# Side-chain mutations in an antibody Fv modelled against an XRE-family regulator

A site that mixes small nonpolar patches with amides, hydroxyls and basic side chains poses a problem of balance: a binder must cover the nonpolar surface while replacing the hydrogen bonds that polar groups would otherwise make with water. Such a site, formed by helices and loops of an XRE-family transcriptional regulator from Campylobacterales, was the target of an antibody Fv. All structures and effects on binding were computed, and none was measured.

Target sequence: MNKKINNLSTDELYILIGKNVARLRSEANLSQLELSLEMGNKSPSLVSAAELYANKRKFNIAQLHKIAKILDIDISEFFKEL

Starting Fv: VH: QVQLQQSGAELVRPGTSVKISCKASGYDFTELIIGWVKQRPGHGLEWIGDINAKEGYANYNEKFKGKATLTADTSSSTAYMQLSSLTSEDSAVYFCATNYELKYYWGQGTTLTVSS VL: DIQMTQSSSSFSVSLGDRTTITCKASEDIDDDLAWFQQKPGNAPRLLISGASSLETGVPSRFSGSGSGKDYTLSITSLQTEDVATYYCQQTYGDVYTFGGGTKLEIK

Co-folded model of the target and the binder:
């Protein structure tokens, strides 16, 4: 287990997760709208806000699981140090 | 720290349009979501919509679709809100706001008066 | 759209008293709830985010609690500078919405 991640506050962890989603989505050549539509959302509102942790908007575990399936990656990728 | 500077007060006639600006500084504008809020006396705060500066997509309160158009110009680090077909109901103070890394920033407000 | 209801539009409260302001959402908003303070002539000021997280620089006499649909802002030991209007806002849905506001006044 990476002890450095365990030292993050919960807020810092959500920021890290959001940054990883943005990076991995961009590497897959998906816009925020395209990812949102693949998730079954009608707008990019969630993805847009949660990637930045705006207003403490965050991805929950069900949403991360869905994103991992869409991007064809392991869910652990969202927790990688940047 | 992020600072949001809005354009000045506007006095306009009904049926015209107005464009309010919100210039961001102190951070990378492309990493911001700029929200817009309307406040009329006695009506509290109303969220109009927001725009992701990097992706350029705007999300609107349905109540303001057709009334408000949100845009962003990354070269000038400025978000804009255009209000069309103005009526007296549009007279209000309009704020832009953004949340960045656990901090919330508001513009100073732009007073719009629609008067014949 | 998610409706946010602040049932009291105003309170009169004595200095030093404890007061609470409630906010009810029309559906579960998963703690995506903020509290703002606004004084006349000023932009709103963020007090609480994530339902209970106190913003830096906000006095510890402010606290937030609640979950699901029901949220509260508490002010212990009310001070004169706390006279303001307080708004809740949810950011869970695609359309963010504010409560109608609650004005605190001193008796």
């Amino acid at each position: 287990m990476n002890k450095k991640i365990n030292n993050l506050s919960t807020d810092e962890l959500y920021i890290l997760i959001g940054k990883n989603v943005a990076r991995l989505r961009s590497e897959a050549n998906l816009s925020q709208l395209e990812l949102s539509l693949e998730m079954g959302n009608k707008s990019p509102s969630l993805v847009s806000a949660a990637e930045l942790y705006a207003n403490k908007r965050k991805f929950n575990i069900a949403q991360l699981h869905k994103i991992a399936k869409i991007l064809d990656i392991d869910i652990s990728e969202f927790f990688k140090e940047l | 720290q992020v600072q949001l500077q809005q354009s000045g007060a506007e006095l306009v006639r009904p049926g015209t349009s107005v464009k309010i600006s919100c210039k961001a500084s102190g951070y990378d504008f492309t990493e911001l979501i700029i929200g817009w809020v309307k406040q009329r006396p006695g009506h509290g705060l109303e969220w109009i919509g927001d725009i992701n500066a990097k992706e350029g997509y705007a999300n609107y309160n349905e109540k303001f679709k057709g009334k408000a158009t949100l845009t962003a110009d990354t070269s000038s680090s400025t978000a804009y809100m255009q209000l069309s077909s103005l009526t007296s109901e549009d007279s209000a103070v309009y704020f832009c706001a953004t949340n960045y890394e656990l901090k919330y920033y508001w513009g100073q407000g732009t007073t719009l008066t629609v008067s014949s | 759209d998610i409706q946010m209801t602040q049932s009291s539009s105003s309170f009169s409260v004595s200095l030093g008293d404890r007061t609470t302001i409630t906010c009810k959402a029309s559906e579960d908003i998963d703690d995506d709830l903020a509290w703002f303070q606004q004084k006349p002539g000023n932009a709103p000021r963020l007090l609480i985010s994530g339902a209970s997280s106190l913003e830096t620089g906000v006095p510890s006499r402010f606290s937030g609690s609640g979950s699901g649909k029901d949220y509260t802002l508490s002010i212990t030991s009310l001070q004169t500078e706390d006279v303001a209007t307080y708004y809740c806002q949810q950011t869970y849905g695609d359309v963010y919405t504010f409560g109608g506001g609650t004005k605190l006044e001193i008796k």

Residues were numbered sequentially along each chain, without an antibody numbering scheme. In the starting model, heavy-chain CDR-H2 met the target around Gln32 and Ser48, and CDR-H3 reached target Lys19 and the loop from Tyr53 to Asn55. The light chain faced the basic run of target Lys56, Arg57 and Lys58, where light-chain Asp32 formed salt bridges with Arg57 and Lys58. Each step compared a mutation with the template, meaning the best design up to that point.

## Step 1: light-chain Gly50Asp

Light-chain Gly50Asp, in CDR-L2, was predicted to be helpful and entered the template. Glycine had only grazed target Lys56, whereas aspartate lay against it and formed a salt bridge with target Lys58. A carboxylate plausibly suited this basic patch. Elsewhere, heavy-chain Asn59 gained a hydrogen bond to target Ser45.

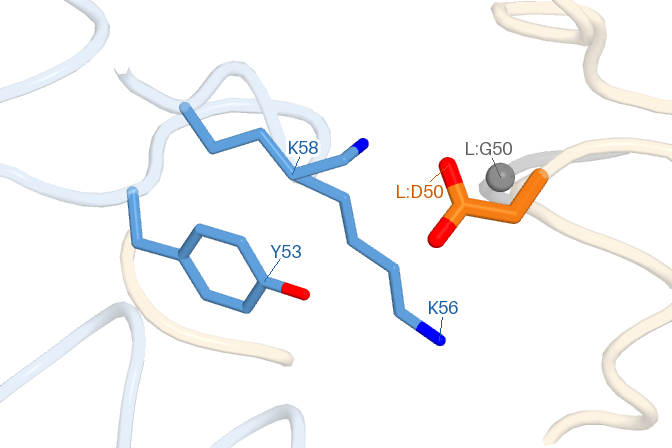
Light-chain Gly50Asp, with the old residue in gray, the new one in orange and target Tyr53, Lys56 and Lys58 in blue. Only one of the repeated predictions is pictured each time, with dashes for its possible hydrogen bonds; the discussion ignores those that don't recur across predictions.

## Step 2: heavy-chain Glu55Leu

The CDR-H2 mutation heavy-chain Glu55Leu scored far below the template and was dropped. Glutamate had rested against target Gln32 and hydrogen-bonded to its backbone. Leucine cannot accept such a bond, which may explain the result, but the mutant complex was too uncertain for its contacts to be read.

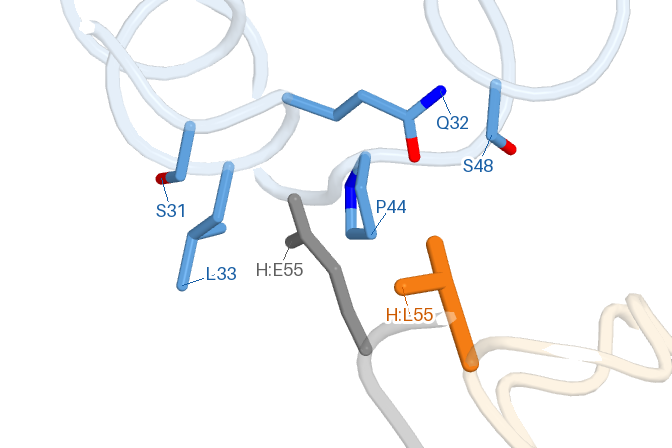
Heavy-chain Glu55Leu beside target Ser31, Gln32, Leu33, Pro44 and Ser48.

## Step 3: heavy-chain Ile33Leu

Heavy-chain Ile33Leu, in CDR-H1, was predicted to be harmless but offered no gain, so isoleucine stayed. Isoleucine had covered target Ser48, Ala49 and Leu52, while leucine touched Ala49 and Ala54. Hydrogen bonds to target Asn55 and Arg57 were lost elsewhere, and light-chain Asp94 gained a salt bridge with that arginine. These changes may have roughly cancelled.

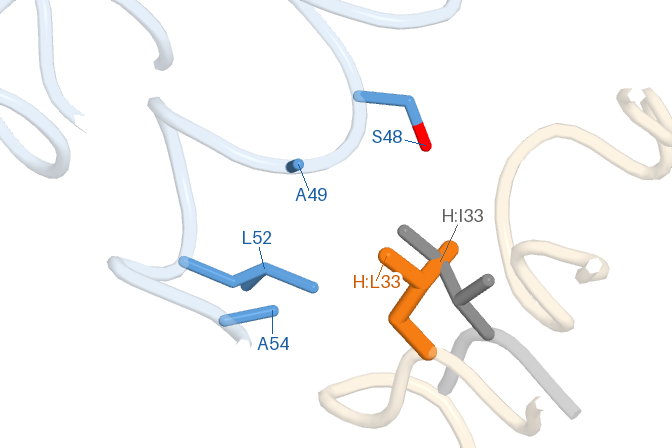
Heavy-chain Ile33Leu with target Ser48, Ala49, Leu52 and Ala54.

## Step 4: heavy-chain Glu55Ala

Heavy-chain Glu55Ala was expected to hurt greatly, and the template was unchanged. No reliable arrangement of the complex emerged. Alanine, like leucine, could not supply the hydrogen bond to the backbone of target Gln32. Since a small and a large nonpolar residue fared alike, loss of the carboxylate was a likelier cause than crowding.

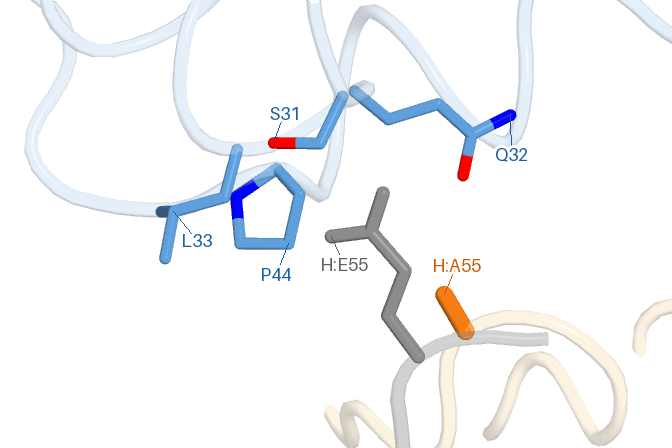
Heavy-chain Glu55Ala near target Ser31, Gln32, Leu33 and Pro44.

## Step 5: light-chain Asp50Trp

Light-chain Asp50Trp scored about level with the template and was not adopted. The salt bridge with target Lys58 disappeared, but the indole spread over target Thr10, Tyr14, Tyr53, Lys56 and Lys58 and hydrogen-bonded to the Lys56 backbone. Among other shifts, heavy-chain Asn52 and Glu55 lost their hydrogen bonds to target Gln32. The broader contact may simply have offset the polar losses.

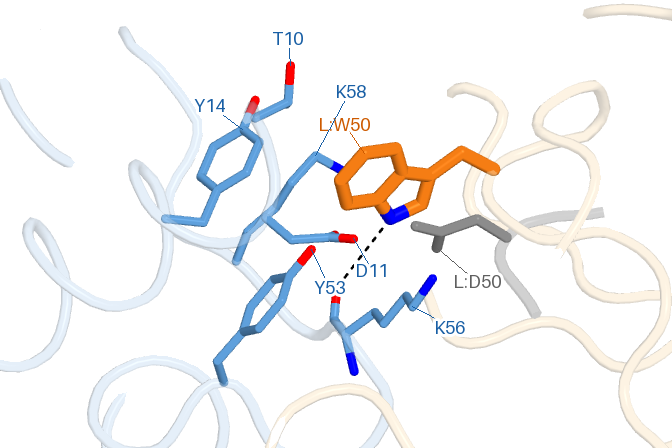
Light-chain Asp50Trp among target Thr10, Asp11, Tyr14, Tyr53, Lys56 and Lys58.

## Step 6: heavy-chain Asn52Thr

In CDR-H2, heavy-chain Asn52Thr was predicted to be very harmful and was discarded. The asparagine had hydrogen-bonded to target Gln32 and Ser48. Threonine is shorter and branches near the backbone, so it probably could not span these partners, although the mutant gave no dependable structure in which to check this.

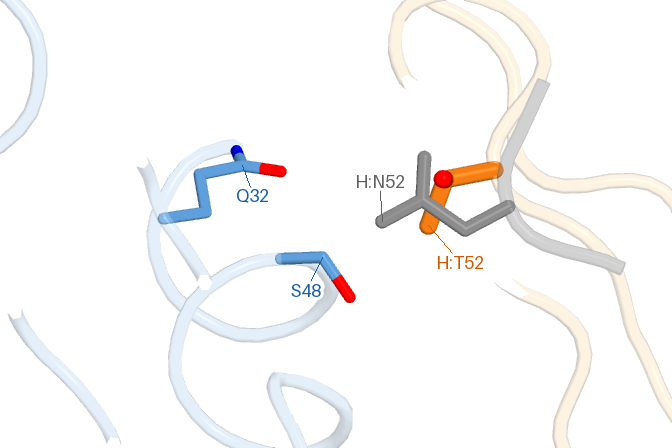
Heavy-chain Asn52Thr with target Gln32 and Ser48.

## Step 7: light-chain Asp50Asn

With light-chain Asp50Asn the design scored below the template, which kept its aspartate. The mutant could not be placed on the target with confidence. Asparagine has nearly the same shape but lacks the charge that had paired with target Lys58. Neutral tryptophan had been tolerated, so the charge perhaps mattered in this template only when no extra packing replaced it.

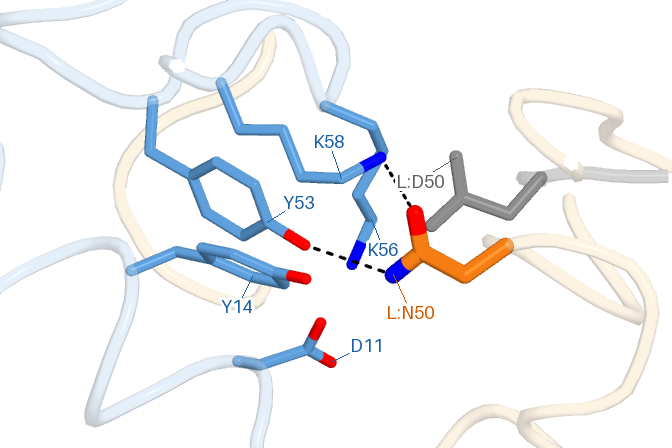
Light-chain Asp50Asn near target Asp11, Tyr14, Tyr53, Lys56 and Lys58.

## Step 8: light-chain Asp32Leu

Light-chain Asp32Leu, in CDR-L1, was expected to help and was carried forward alongside light-chain Asp50. Despite its salt bridges in the starting model, Asp32 made only marginal contact with target Lys58 in the template. Leucine settled against target Arg57, whose long side chain offers nonpolar surface as well as charge. Exchanging an underused carboxylate for packing may have supplied the gain, even though heavy-chain Asn52 and Glu55 lost their hydrogen bonds to target Gln32.

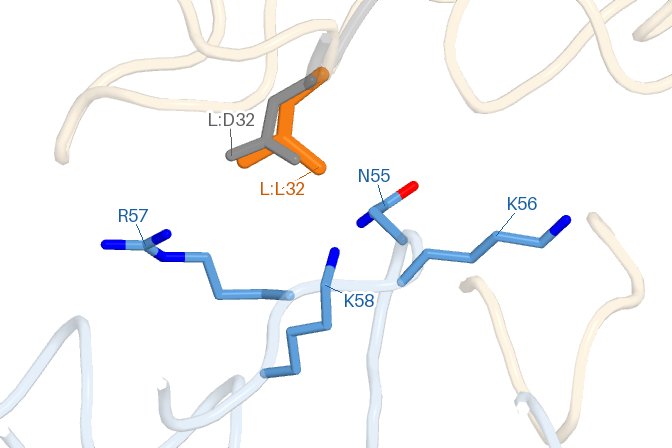
Light-chain Asp32Leu beside target Asn55, Lys56, Arg57 and Lys58.

## Step 9: light-chain Asp50Gly

The reversion light-chain Asp50Gly scored far above the template and was retained together with light-chain Leu32. Aspartate had by then formed its salt bridge with target Lys56, which glycine hardly reached. Across the interface, heavy-chain Asn52 recovered its hydrogen bond to target Gln32 and heavy-chain Glu55 gained contact with target Ser31, although heavy-chain Lys54 approached the like charge of target Arg25.

The local contacts did not explain the gain. Possibly, with Leu32 present, removing the aspartate let the heavy chain seat more favorably. The contrast with step 1 showed that the preference at light-chain position 50 depended on the residue at position 32.

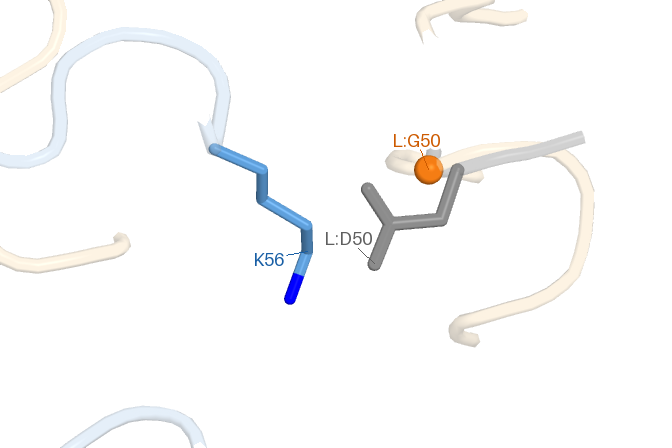
Light-chain Asp50Gly next to target Lys56.

## Step 10: heavy-chain Asn99Asp

Heavy-chain Asn99Asp, in CDR-H3, was expected neither to help nor to hurt, and asparagine remained. Both residues lay against target Asn55 and hydrogen-bonded to its backbone, and aspartate also touched target Ala54. Preservation of that bond probably accounted for the tolerance.

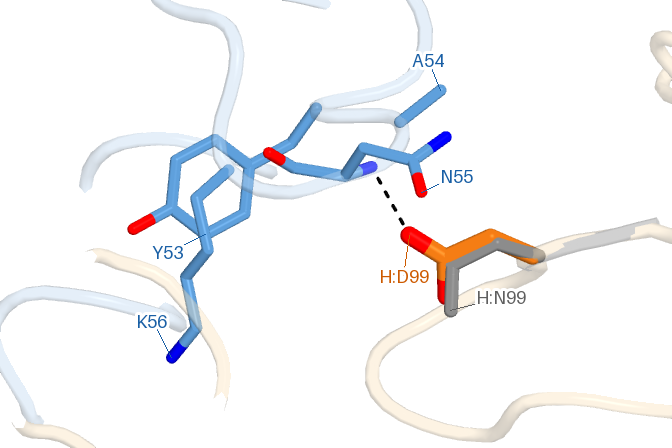
Heavy-chain Asn99Asp with target Tyr53, Ala54, Asn55 and Lys56.

## Step 11: light-chain Ser52Thr

The CDR-L2 mutation light-chain Ser52Thr was predicted to be neutral and was not kept. Neither residue made persistent contact with the target, so the added methyl group presumably had little to act on.

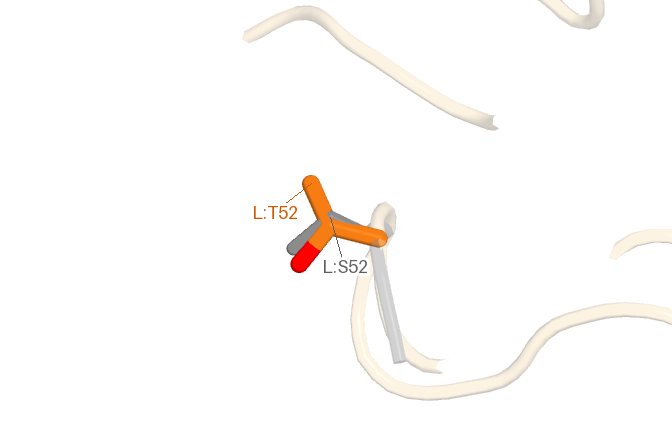
Light-chain Ser52Thr, with no target residue near enough to be drawn.

## Step 12: heavy-chain Leu102Val

Heavy-chain Leu102Val, in CDR-H3, was predicted to be harmful, so the template stood. Leucine had reached target Asp11, Ile15 and Tyr53, whereas valine touched Tyr53 and Lys56. The shorter side chain apparently fell short of the helix bearing Asp11 and Ile15. A new main-chain hydrogen bond between heavy-chain Glu101 and target Leu52 did not make up the difference.

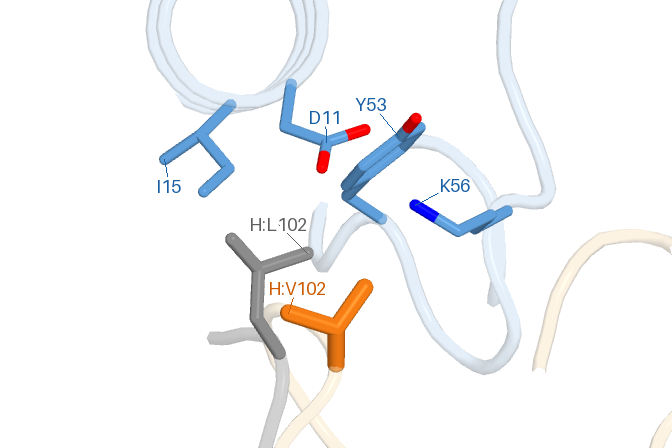
Heavy-chain Leu102Val among target Asp11, Ile15, Tyr53 and Lys56.

## Step 13: heavy-chain Glu31Pro

In CDR-H1, heavy-chain Glu31Pro scored far below the template and was rejected. Both residues merely brushed target Leu52, so direct contact offered no explanation. Elsewhere, heavy-chain Ile33 lost contact with target Ala49, and heavy-chain Glu55 lost a hydrogen bond to the backbone of target Leu33 while gaining a salt bridge with target Arg25. Proline restricts the backbone and may have disturbed this loop and its neighbor.

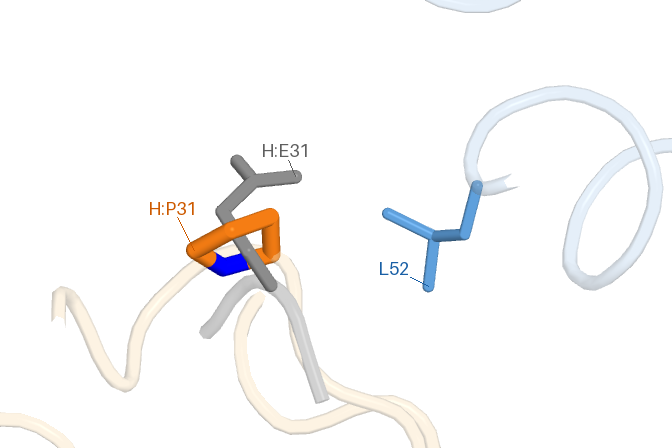
Heavy-chain Glu31Pro near target Leu52.

## Step 14: light-chain Gly93Ser

Light-chain Gly93Ser, in CDR-L3, was predicted to be harmless, without a benefit that would alter the template. Glycine had no lasting target contact, and serine only skimmed target Arg57. Light-chain Ser49 and Ser53 gained hydrogen bonds to target Lys56, as did light-chain Thr91 to the backbone of target Asn55, while heavy-chain Asn59 lost its bond to target Ser45. The new bonds may have been worth little more than those to water.

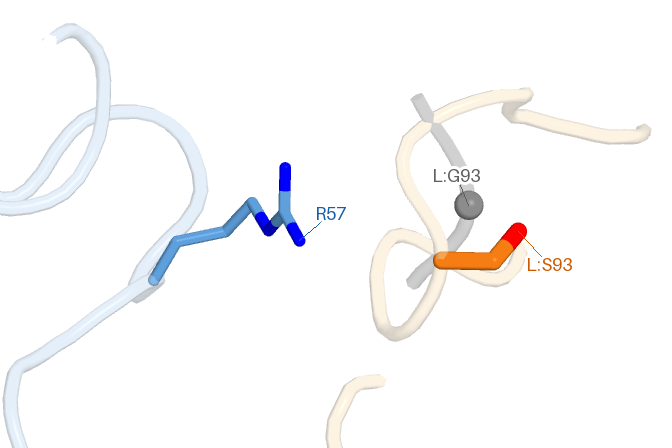
Light-chain Gly93Ser beside target Arg57.

## Step 15: heavy-chain Glu55His

Heavy-chain Glu55His was expected to hurt severely and was set aside. Glutamate had contacted target Ser31 and Gln32 and hydrogen-bonded to the backbone of Gln32 and Leu33. Histidine instead bonded to target Gln32 and Ser48 and leaned on Pro44, and the light chain gained the same hydrogen bonds as in step 14. Together with the leucine and alanine results, this suggested that the site favored a carboxylate against its backbone, for which other polar contacts were no substitute.

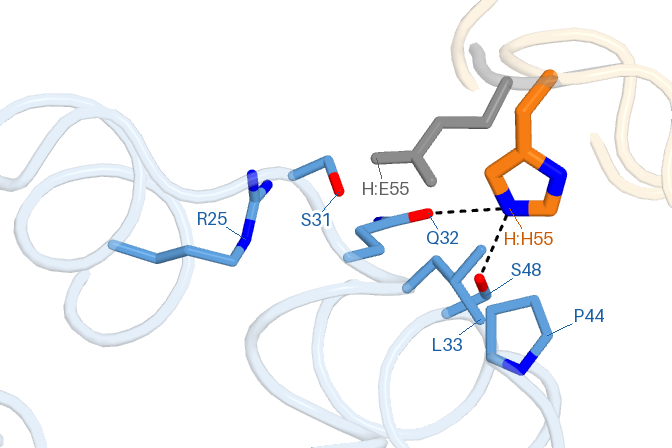
Heavy-chain Glu55His with target Arg25, Ser31, Gln32, Leu33, Pro44 and Ser48.

## The resulting design

The best design was the template established in step 9, which scored far above the starting Fv and had a confidently predicted interface. Because light-chain position 50 had returned to glycine, light-chain Asp32Leu was the only net mutation.

Final Fv: VH: QVQLQQSGAELVRPGTSVKISCKASGYDFTELIIGWVKQRPGHGLEWIGDINAKEGYANYNEKFKGKATLTADTSSSTAYMQLSSLTSEDSAVYFCATNYELKYYWGQGTTLTVSS VL: DIQMTQSSSSFSVSLGDRTTITCKASEDIDDLLAWFQQKPGNAPRLLISGASSLETGVPSRFSGSGSGKDYTLSITSLQTEDVATYYCQQTYGDVYTFGGGTKLEIK

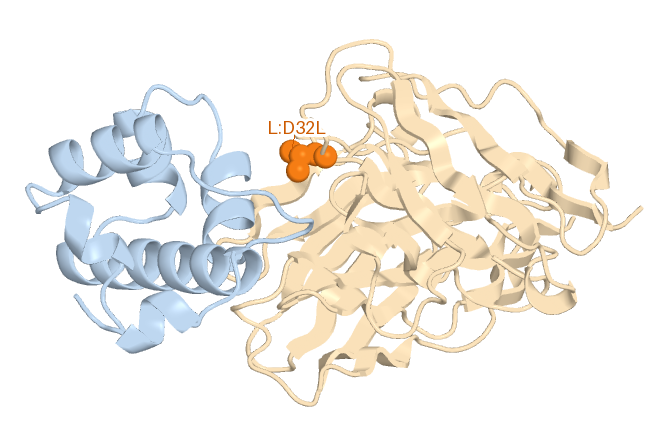
The whole final complex, with the target in pale blue, the Fv in pale orange and the side chain introduced by light-chain Asp32Leu as orange spheres.

## What the predictions favored

On the heavy chain, the predictions favored precise polar contacts in CDR-H2: a carboxylate at position 55 against the backbone of target Gln32 and Leu33, and an asparagine at position 52 between target Gln32 and Ser48. Heavy-chain position 102 appeared to need the reach of leucine toward target Ile15. Isoleucine or leucine served at heavy-chain position 33, over target Ala49, and asparagine or aspartate at heavy-chain position 99, against target Asn55. Heavy-chain Glu101 paired with target Lys19 in the starting and final models but was never varied.

On the light chain, the basic target loop did not demand acidic partners at positions 32 and 50. The preferred combination was light-chain Leu32, lying against target Lys56 and Arg57, with light-chain Gly50. The changes to avoid, by these predictions, were replacing heavy-chain Glu55, shortening heavy-chain Asn52 or Leu102, placing proline at heavy-chain position 31, and combining light-chain Asp50 with Leu32.